Target, a YhbY family RNA-binding protein from a Candidatus Bathyarchaeota archaeon: MRGGQKISDVKGEGPSKKKFRRLSERSASAKPKIWVGKAGLTDEFITQLKKQLKVDKLVKVKVQKSFASVHGMNEITGAAAAATGAYVIDVRGRTFTLYREKDDVSETS

Starting binder, a 122-residue nanobody: QVQLVESGGGLVQAGGSLRLSCAASGLTFRILAMGWFRQAPGKEREFVAAIAWGGTTVYADSVKGRFTISRDNSKNTQYLQMNSLKPEDTAVYYCAALVRLSEGSPGGFWYWGQGTQVTVSS

Modelled complex:
């Protein structure tokens, strides 16, 4: 059918469906590697998270109760993912799990 | 399923200001965060600023105090106010959105706009 040019289907960038399921399974059994403390998403925390993502690719983050109660987990997760360019794999309780593709741009400076 | 359109780029003298806009359309109720990345010639794309759905903001160190990200109540448009611009701010600025895979899904992927050029002259 002719509807002119198809609506641009710029799909999101992320792992394949198969890989996403595997990452979700790994996330379910993973222990948190780093924590968001009372001070929140500080520059120091973001720097640490970027380094951890480079090493592990899949990083589970725990959020201190006091910070999570003020901002909400989806909001905190979205901001952290944005700051690191990572994909969100899971949000569960006071944890969230980020993934950064191995073939991403270099983070070495 | 999310489309992003940037506007507001251009040429400005150092010390000047610009305001970038990014309008989102499509399945916008799945947006978790929106933000800006930039890429200068010969450099890797870098994070600039982001705002989560509920209003929490994050900035790169290089722009703190000079740039302000905001979002209107509809959550379909975000703005980047860029003040005190420097030649090193010259880059293509990409609007980005972190979008939930499906309603109720915890996962999210990034969508990108086409970019808008910002050039800061001495």
């Amino acid at each position: 059918m002719r509807g002119g040019q198809k609506i641009s289907d710029v799909k999101g960038e992320g792992p394949s469906k198969k890989k996403f399921r595997r990452l979700s399974e790994r996330s379910a059994s993973a222990k948190p590697k780093i924590w968001v403390g009372k001070a929140g998403l500080t520059d120091e925390f973001i720097t640490q998270l970027k380094k951890q993502l480079k090493v592990d690719k899949l990083v589970k983050v725990k959020v201190q109760k006091s910070f999570a109660s003020v901002h909400g987990m989806n909001e905190i997760t979205g901001a952290a993912a944005a700051a690191t360019g990572a994909y969100v794999i899971d949000v569960r309780g006071r944890t969230f799990t980020l993934y950064r593709e191995k073939d991403d741009v270099s983070e070495t400076s | 399923q999310v489309q992003l359109v940037e506007s507001g780029g251009g040429l400005v003298q150092a010390g000047g200001s610009l305001r970038l806009s990014c309008a989102a359309s499509g399945l916008t109720f799945r947006i978790l965060a929106m933000g800006w990345f930039r890429q200068a010639p010969g450099k890797e794309r870098e994070f600039v600023a982001a705002i989560a759905w509920g209003g929490t903001t994050v900035y790169a160190d290089s722009v703190k105090g000079r740039f302000t990200i905001s979002r209107d109540n509809s959550k379909n448009t975000q703005y980047l106010q860029m003040n005190s611009l420097k030649p090193e701010d010259t880059a293509v600025y990409y609007c980005a959105a972190l979008v939930r895979l499906s309603e109720g899904s915890p996962g999210g992927f990034w969508y990108w706009g086409q970019g808008t050029q910002v050039t800061v002259s001495s």

The nanobody's CDR2 lies against the target helix running through E75, A79 and A83. Its CDR3 meets the target's Y87–V91 strand, F20 and the loop around E13. Numbering is sequential along each chain rather than following an antibody scheme.

All structures and binding outcomes here are computed predictions, not measurements. Each candidate is built on the incumbent, the best design so far, and compared with it.

## Candidate 1: G54S

Q: Could G54S in CDR2 boost predicted affinity?

A: No, it likely reduces binding. The glycine only grazes target E75, and the serine variant cannot be placed reliably. The loop may need glycine's unusual backbone freedom.

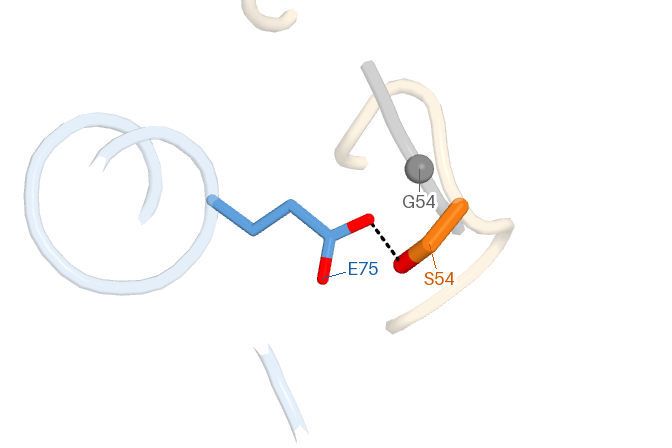
G54S beside target E75, with the old side chain gray, the new one orange and target residues blue. Each close-up shows one of several predicted models, with close polar atoms joined by dashes; some don't hold up in repeat predictions, and the text doesn't count them.

## Candidate 2: V58K

Q: Would you expect V58K in CDR2 to destabilise the complex?

A: Yes, it is likely destabilised. Valine rests on target A79 and A83, while the lysine variant has no dependable pose. A long, charged side chain probably suits this nonpolar patch poorly.

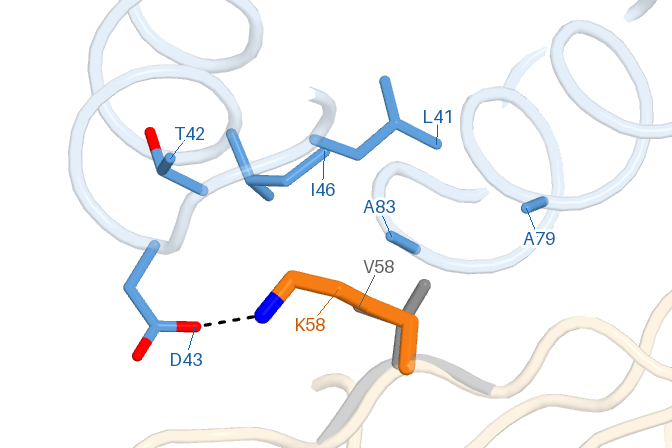
V58K with target L41, D43, I46, A79 and A83.

## Candidate 3: T56N

Q: Claim: T56N in CDR2 gives a better predicted binder. Agree or disagree?

A: Disagree; it is predicted to bind worse. Threonine sits against target E75 and hydrogen-bonds to it through both backbone and side chain. With asparagine the placement becomes uncertain, perhaps because the site prefers a less polar group.

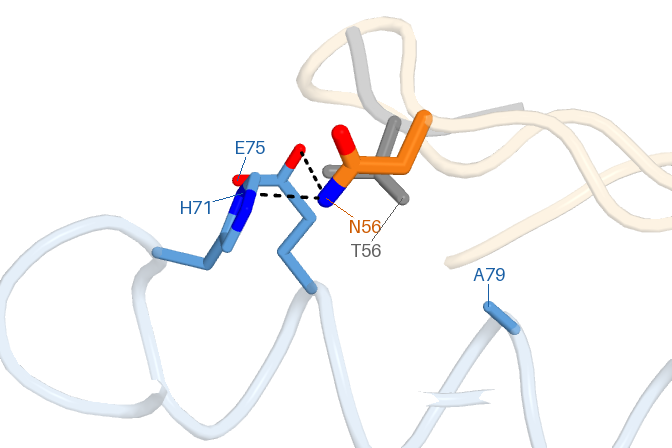
T56N with target H71, E75 and A79.

## Candidate 4: L101W/G108M

Q: Could L101W/G108M in CDR3 strengthen modelled binding?

A: No, binding likely weakens. In the incumbent, L101 touches target F20 and G108 forms a backbone hydrogen bond with target V88. The variant finds no convincing fit. Added bulk may crowd the strand, but neither swap can be blamed alone.

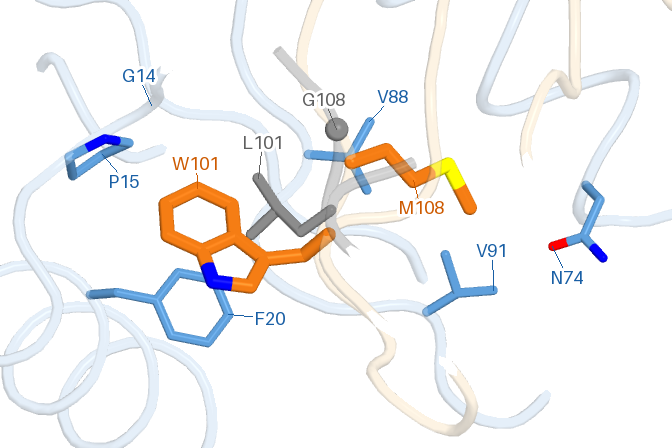
L101W/G108M with target P15, F20, V88 and V91.

## Candidate 5: A50W/L101F

Q: Would you expect A50W/L101F to make the complex less stable?

A: Yes, predicted stability falls. A50 in CDR2 just reaches target A82, and L101 leans on target F20. With both enlarged, no trustworthy arrangement emerges to show which swap is responsible.

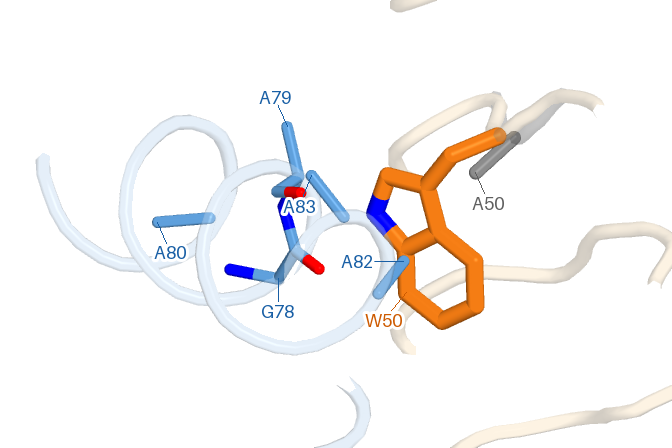
A50W, laid onto the earlier design's pose, with target G78, A79, A82 and A83.

## Candidate 6: R100P

Q: Claim: R100P in CDR3 beats the incumbent in predicted binding. Agree or disagree?

A: Disagree; it is computed to be about equal. Arginine merely brushes target N74, and proline makes no lasting contact. The binder shifts: W110 loses its backbone bond to target E13, while Y111 trades target G12 for Q5 and K6. These changes may cancel out.

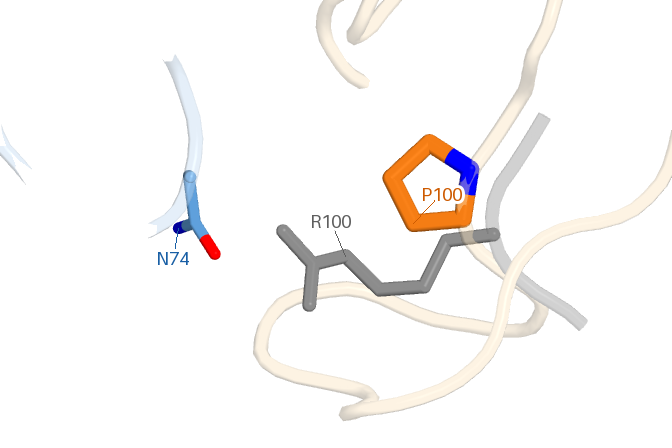
R100P near target N74.

## Candidate 7: G107P

Q: Could G107P in CDR3 raise predicted affinity?

A: No, binding likely stays level. Glycine skims target F20, V88 and I89, whereas proline settles on target V91. Binder P106 takes over the contact with target F20 from L101, but packing on target D90 and Y87 is lost, apparently offsetting the gain.

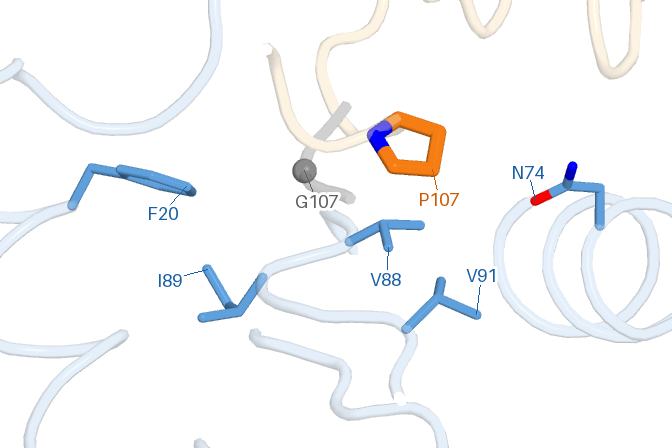
G107P with target F20, V88, I89 and V91.

## Candidate 8: Y59R/Y111F

Q: Would you expect Y59R/Y111F to destabilise the complex?

A: No, stability likely stays the same. CDR2 position 59 gives up a faint contact with target D43. The CDR3 ring at 111 keeps target G12 and exchanges V10 for K11. Binder G55 and T56 lose their backbone bonds to target E75 at no evident net cost.

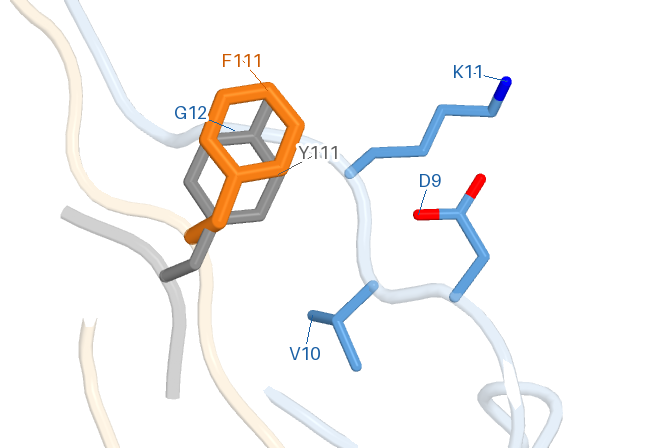
Y111F with target V10, K11 and G12.

## Candidate 9: Y59N/P106A

Q: Claim: Y59N/P106A improves modelled binding. Agree or disagree?

A: Disagree; the prediction is about equal. Position 59 again loses its marginal contact with target D43. In CDR3, A106 keeps target D90 but no longer reaches V91. Binder L32 gains target N74, while some contacts with target E75, F20 and Y87 lapse.

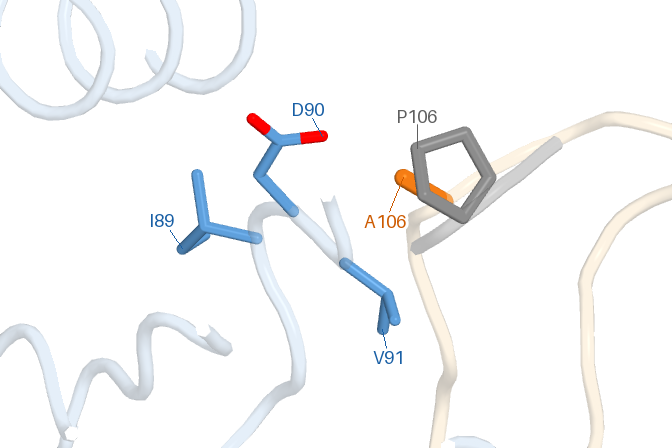
P106A with target I89, D90 and V91.

## Candidate 10: P106I

Q: Could P106I boost computed affinity?

A: No, it likely reduces binding, so the starting design remains the incumbent. Proline lies on target D90 and V91, and the isoleucine variant has no reliable placement. Since alanine is tolerated alongside Y59N, branched bulk is a more plausible problem than loss of the ring.

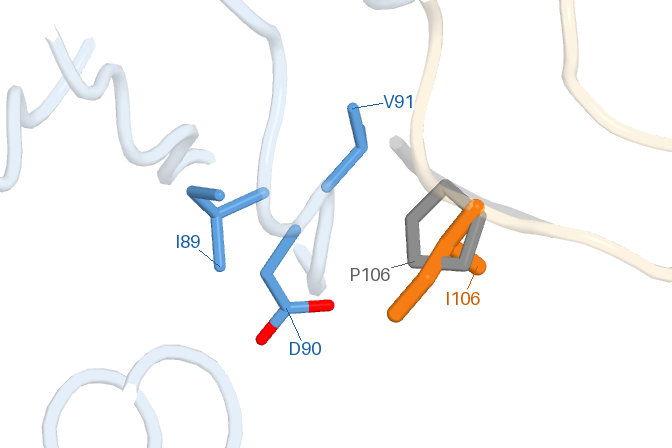
P106I with target I89, D90 and V91.

## Candidate 11: T56I

Q: Would you expect T56I to destabilise the complex?

A: No, the complex is likely stabilised, and T56I is carried forward. Isoleucine gives up the side-chain hydrogen bond to target E75 but keeps the backbone one, and extends its packing to target H71, I76 and A79. Covering this surface seems to be worth more than the polar bond.

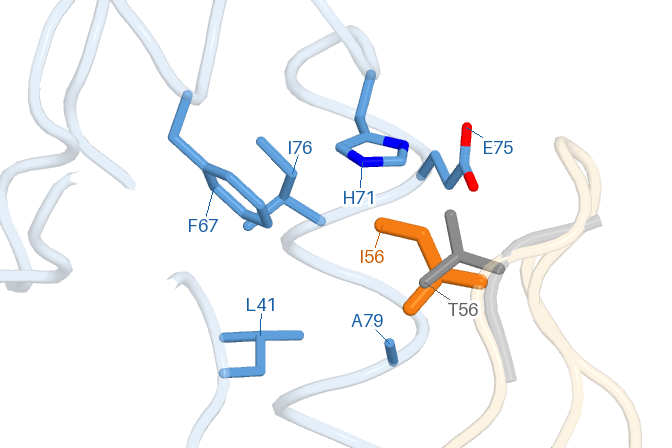
T56I with target H71, E75, I76 and A79.

## Candidate 12: L32Y

Q: Claim: L32Y in CDR1 gives a better predicted binder than the incumbent. Agree or disagree?

A: Agree, it is predicted to bind far better, and L32Y joins T56I. Leucine hardly reaches target G78, while tyrosine covers target N74, G78 and V88. Glycine leaves an open spot on a helix, which a flat ring plausibly fills.

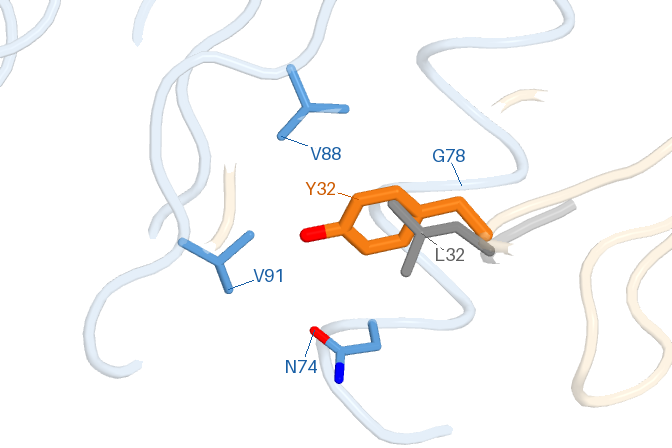
L32Y with target N74, G78 and V88.

## Candidate 13: E103S

Q: Could E103S in CDR3 tighten predicted binding?

A: No, binding likely stays level, and the swap is dropped. Neither side chain holds a contact with the target, which may explain the indifference. Elsewhere, binder Y111 gains target V10 and binder F37 loses target G85.

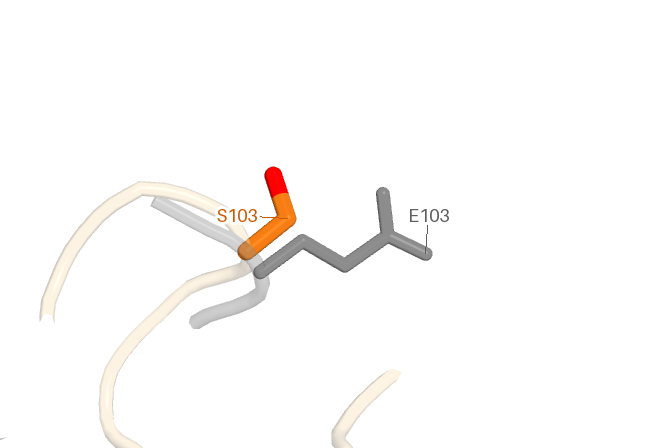
E103S, with no target residue near enough to draw.

## Candidate 14: I56S

Q: Would you expect I56S to loosen the complex?

A: Yes, it is likely destabilised, so isoleucine stays. Serine restores a side-chain hydrogen bond to target E75 but abandons H71, I76 and A79. Binder G55 also loses its bond to that glutamate. Again, nonpolar coverage appears to matter more here.

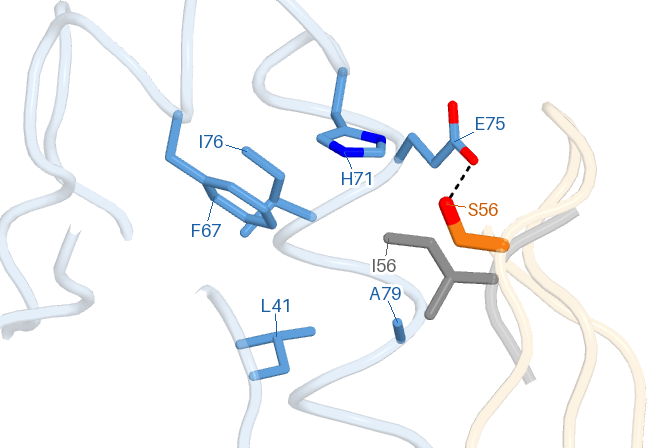
I56S with target H71, E75, I76 and A79.

## Candidate 15: V58F/L101F

Q: Claim: V58F/L101F outdoes the incumbent in modelled binding. Agree or disagree?

A: Disagree; it is predicted to bind far worse. V58 touches only target A83, while F58 adds target L41, I46 and A79. Position 101 stays on target F20, but binder I56 loses target I76. Crowding along the helix is possible, though the two swaps' effects cannot be separated.

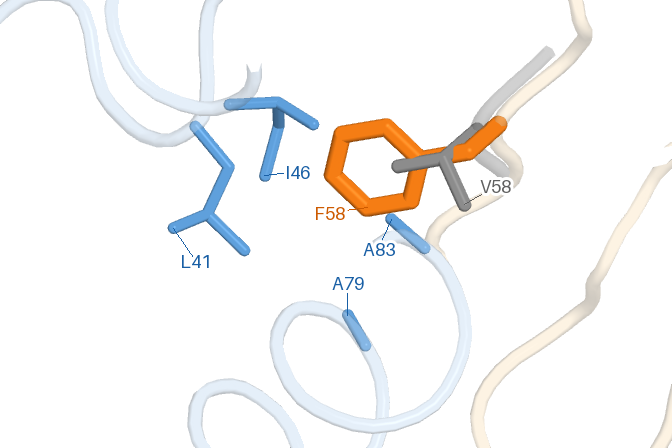
V58F with target L41, I46, A79 and A83.

## Candidate 16: F29S/W110Y

Q: Could F29S/W110Y boost predicted affinity?

A: Yes, it likely boosts binding, and both swaps are kept. CDR1 position 29 has no stable target contact either way. In CDR3, Y110 retains tryptophan's bonds to target E13 and A86 and its contact with Y87. It adds a bond to the target A81 backbone and lies on G85 and A86 instead of A82. Binder L98 also gains target G78. The tyrosine hydroxyl may help, but neither swap is tested alone.

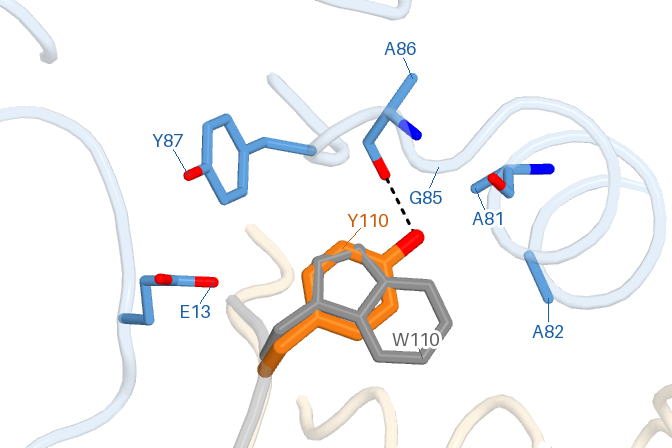
W110Y with target E13, A81, G85, A86 and Y87.

## Candidate 17: Y32R/L101I

Q: Would you expect Y32R/L101I to destabilise the complex?

A: Yes, predicted stability drops sharply. Arginine still touches target G78 and V88, and replaces packing on N74 with a hydrogen bond. I101 keeps target F20. Binder P106 gains target I89, but binder G108 loses its backbone bond to target V88, and L98 and F109 lose target G78 and P15, respectively. Removing the ring may unsettle CDR3, although L101I could contribute.

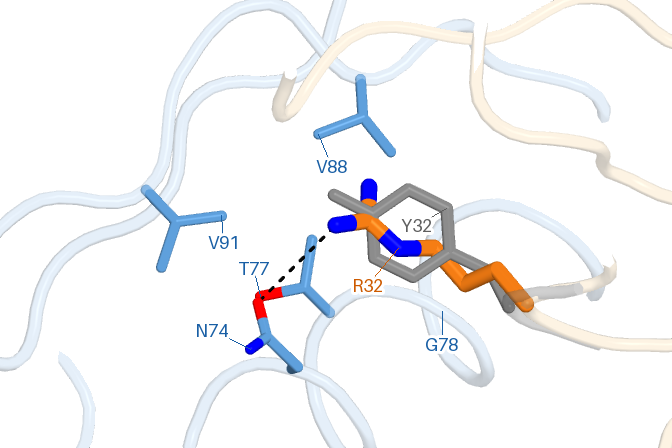
Y32R with target N74, G78 and V88.

## What this target wants

The best design is F29S/L32Y/T56I/W110Y, predicted to bind far better than the start: QVQLVESGGGLVQAGGSLRLSCAASGLTSRIYAMGWFRQAPGKEREFVAAIAWGGITVYADSVKGRFTISRDNSKNTQYLQMNSLKPEDTAVYYCAALVRLSEGSPGGFYYWGQGTQVTVSS

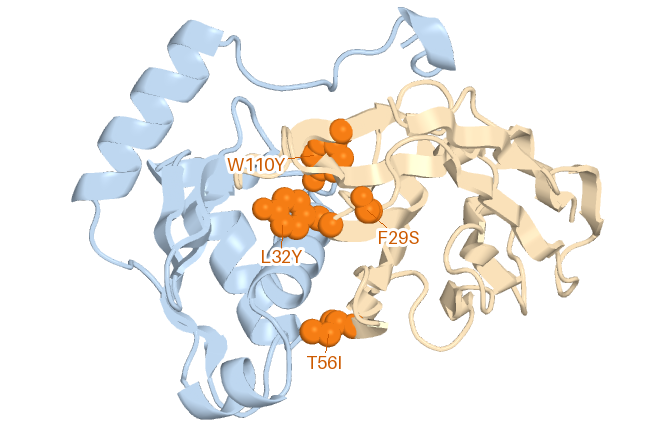
The final complex, with the target pale blue, the binder pale orange and side chains that differ from the start as orange spheres.

The predictions most clearly favor close packing on the target helix: tyrosine at binder position 32 over target G78, and nonpolar isoleucine at 56 against target H71, E75, I76 and A79. They also favor tyrosine at 110, bonded to the target backbone, at least when paired with F29S.

The rest of the modelled interface includes binder G108 bonded to target V88, binder F109 on target P15, F20 and Y87, and a salt bridge from binder K64 to target D43.

The predictions argue for keeping binder G54 and V58, and against small polar residues at 56 or isoleucine at 106. They also disfavor every pair that replaces L101, whether with added bulk at 50, 58 or 108 or with arginine at 32, although individual blame is unresolved. Extra contacts alone do not guarantee better predicted binding.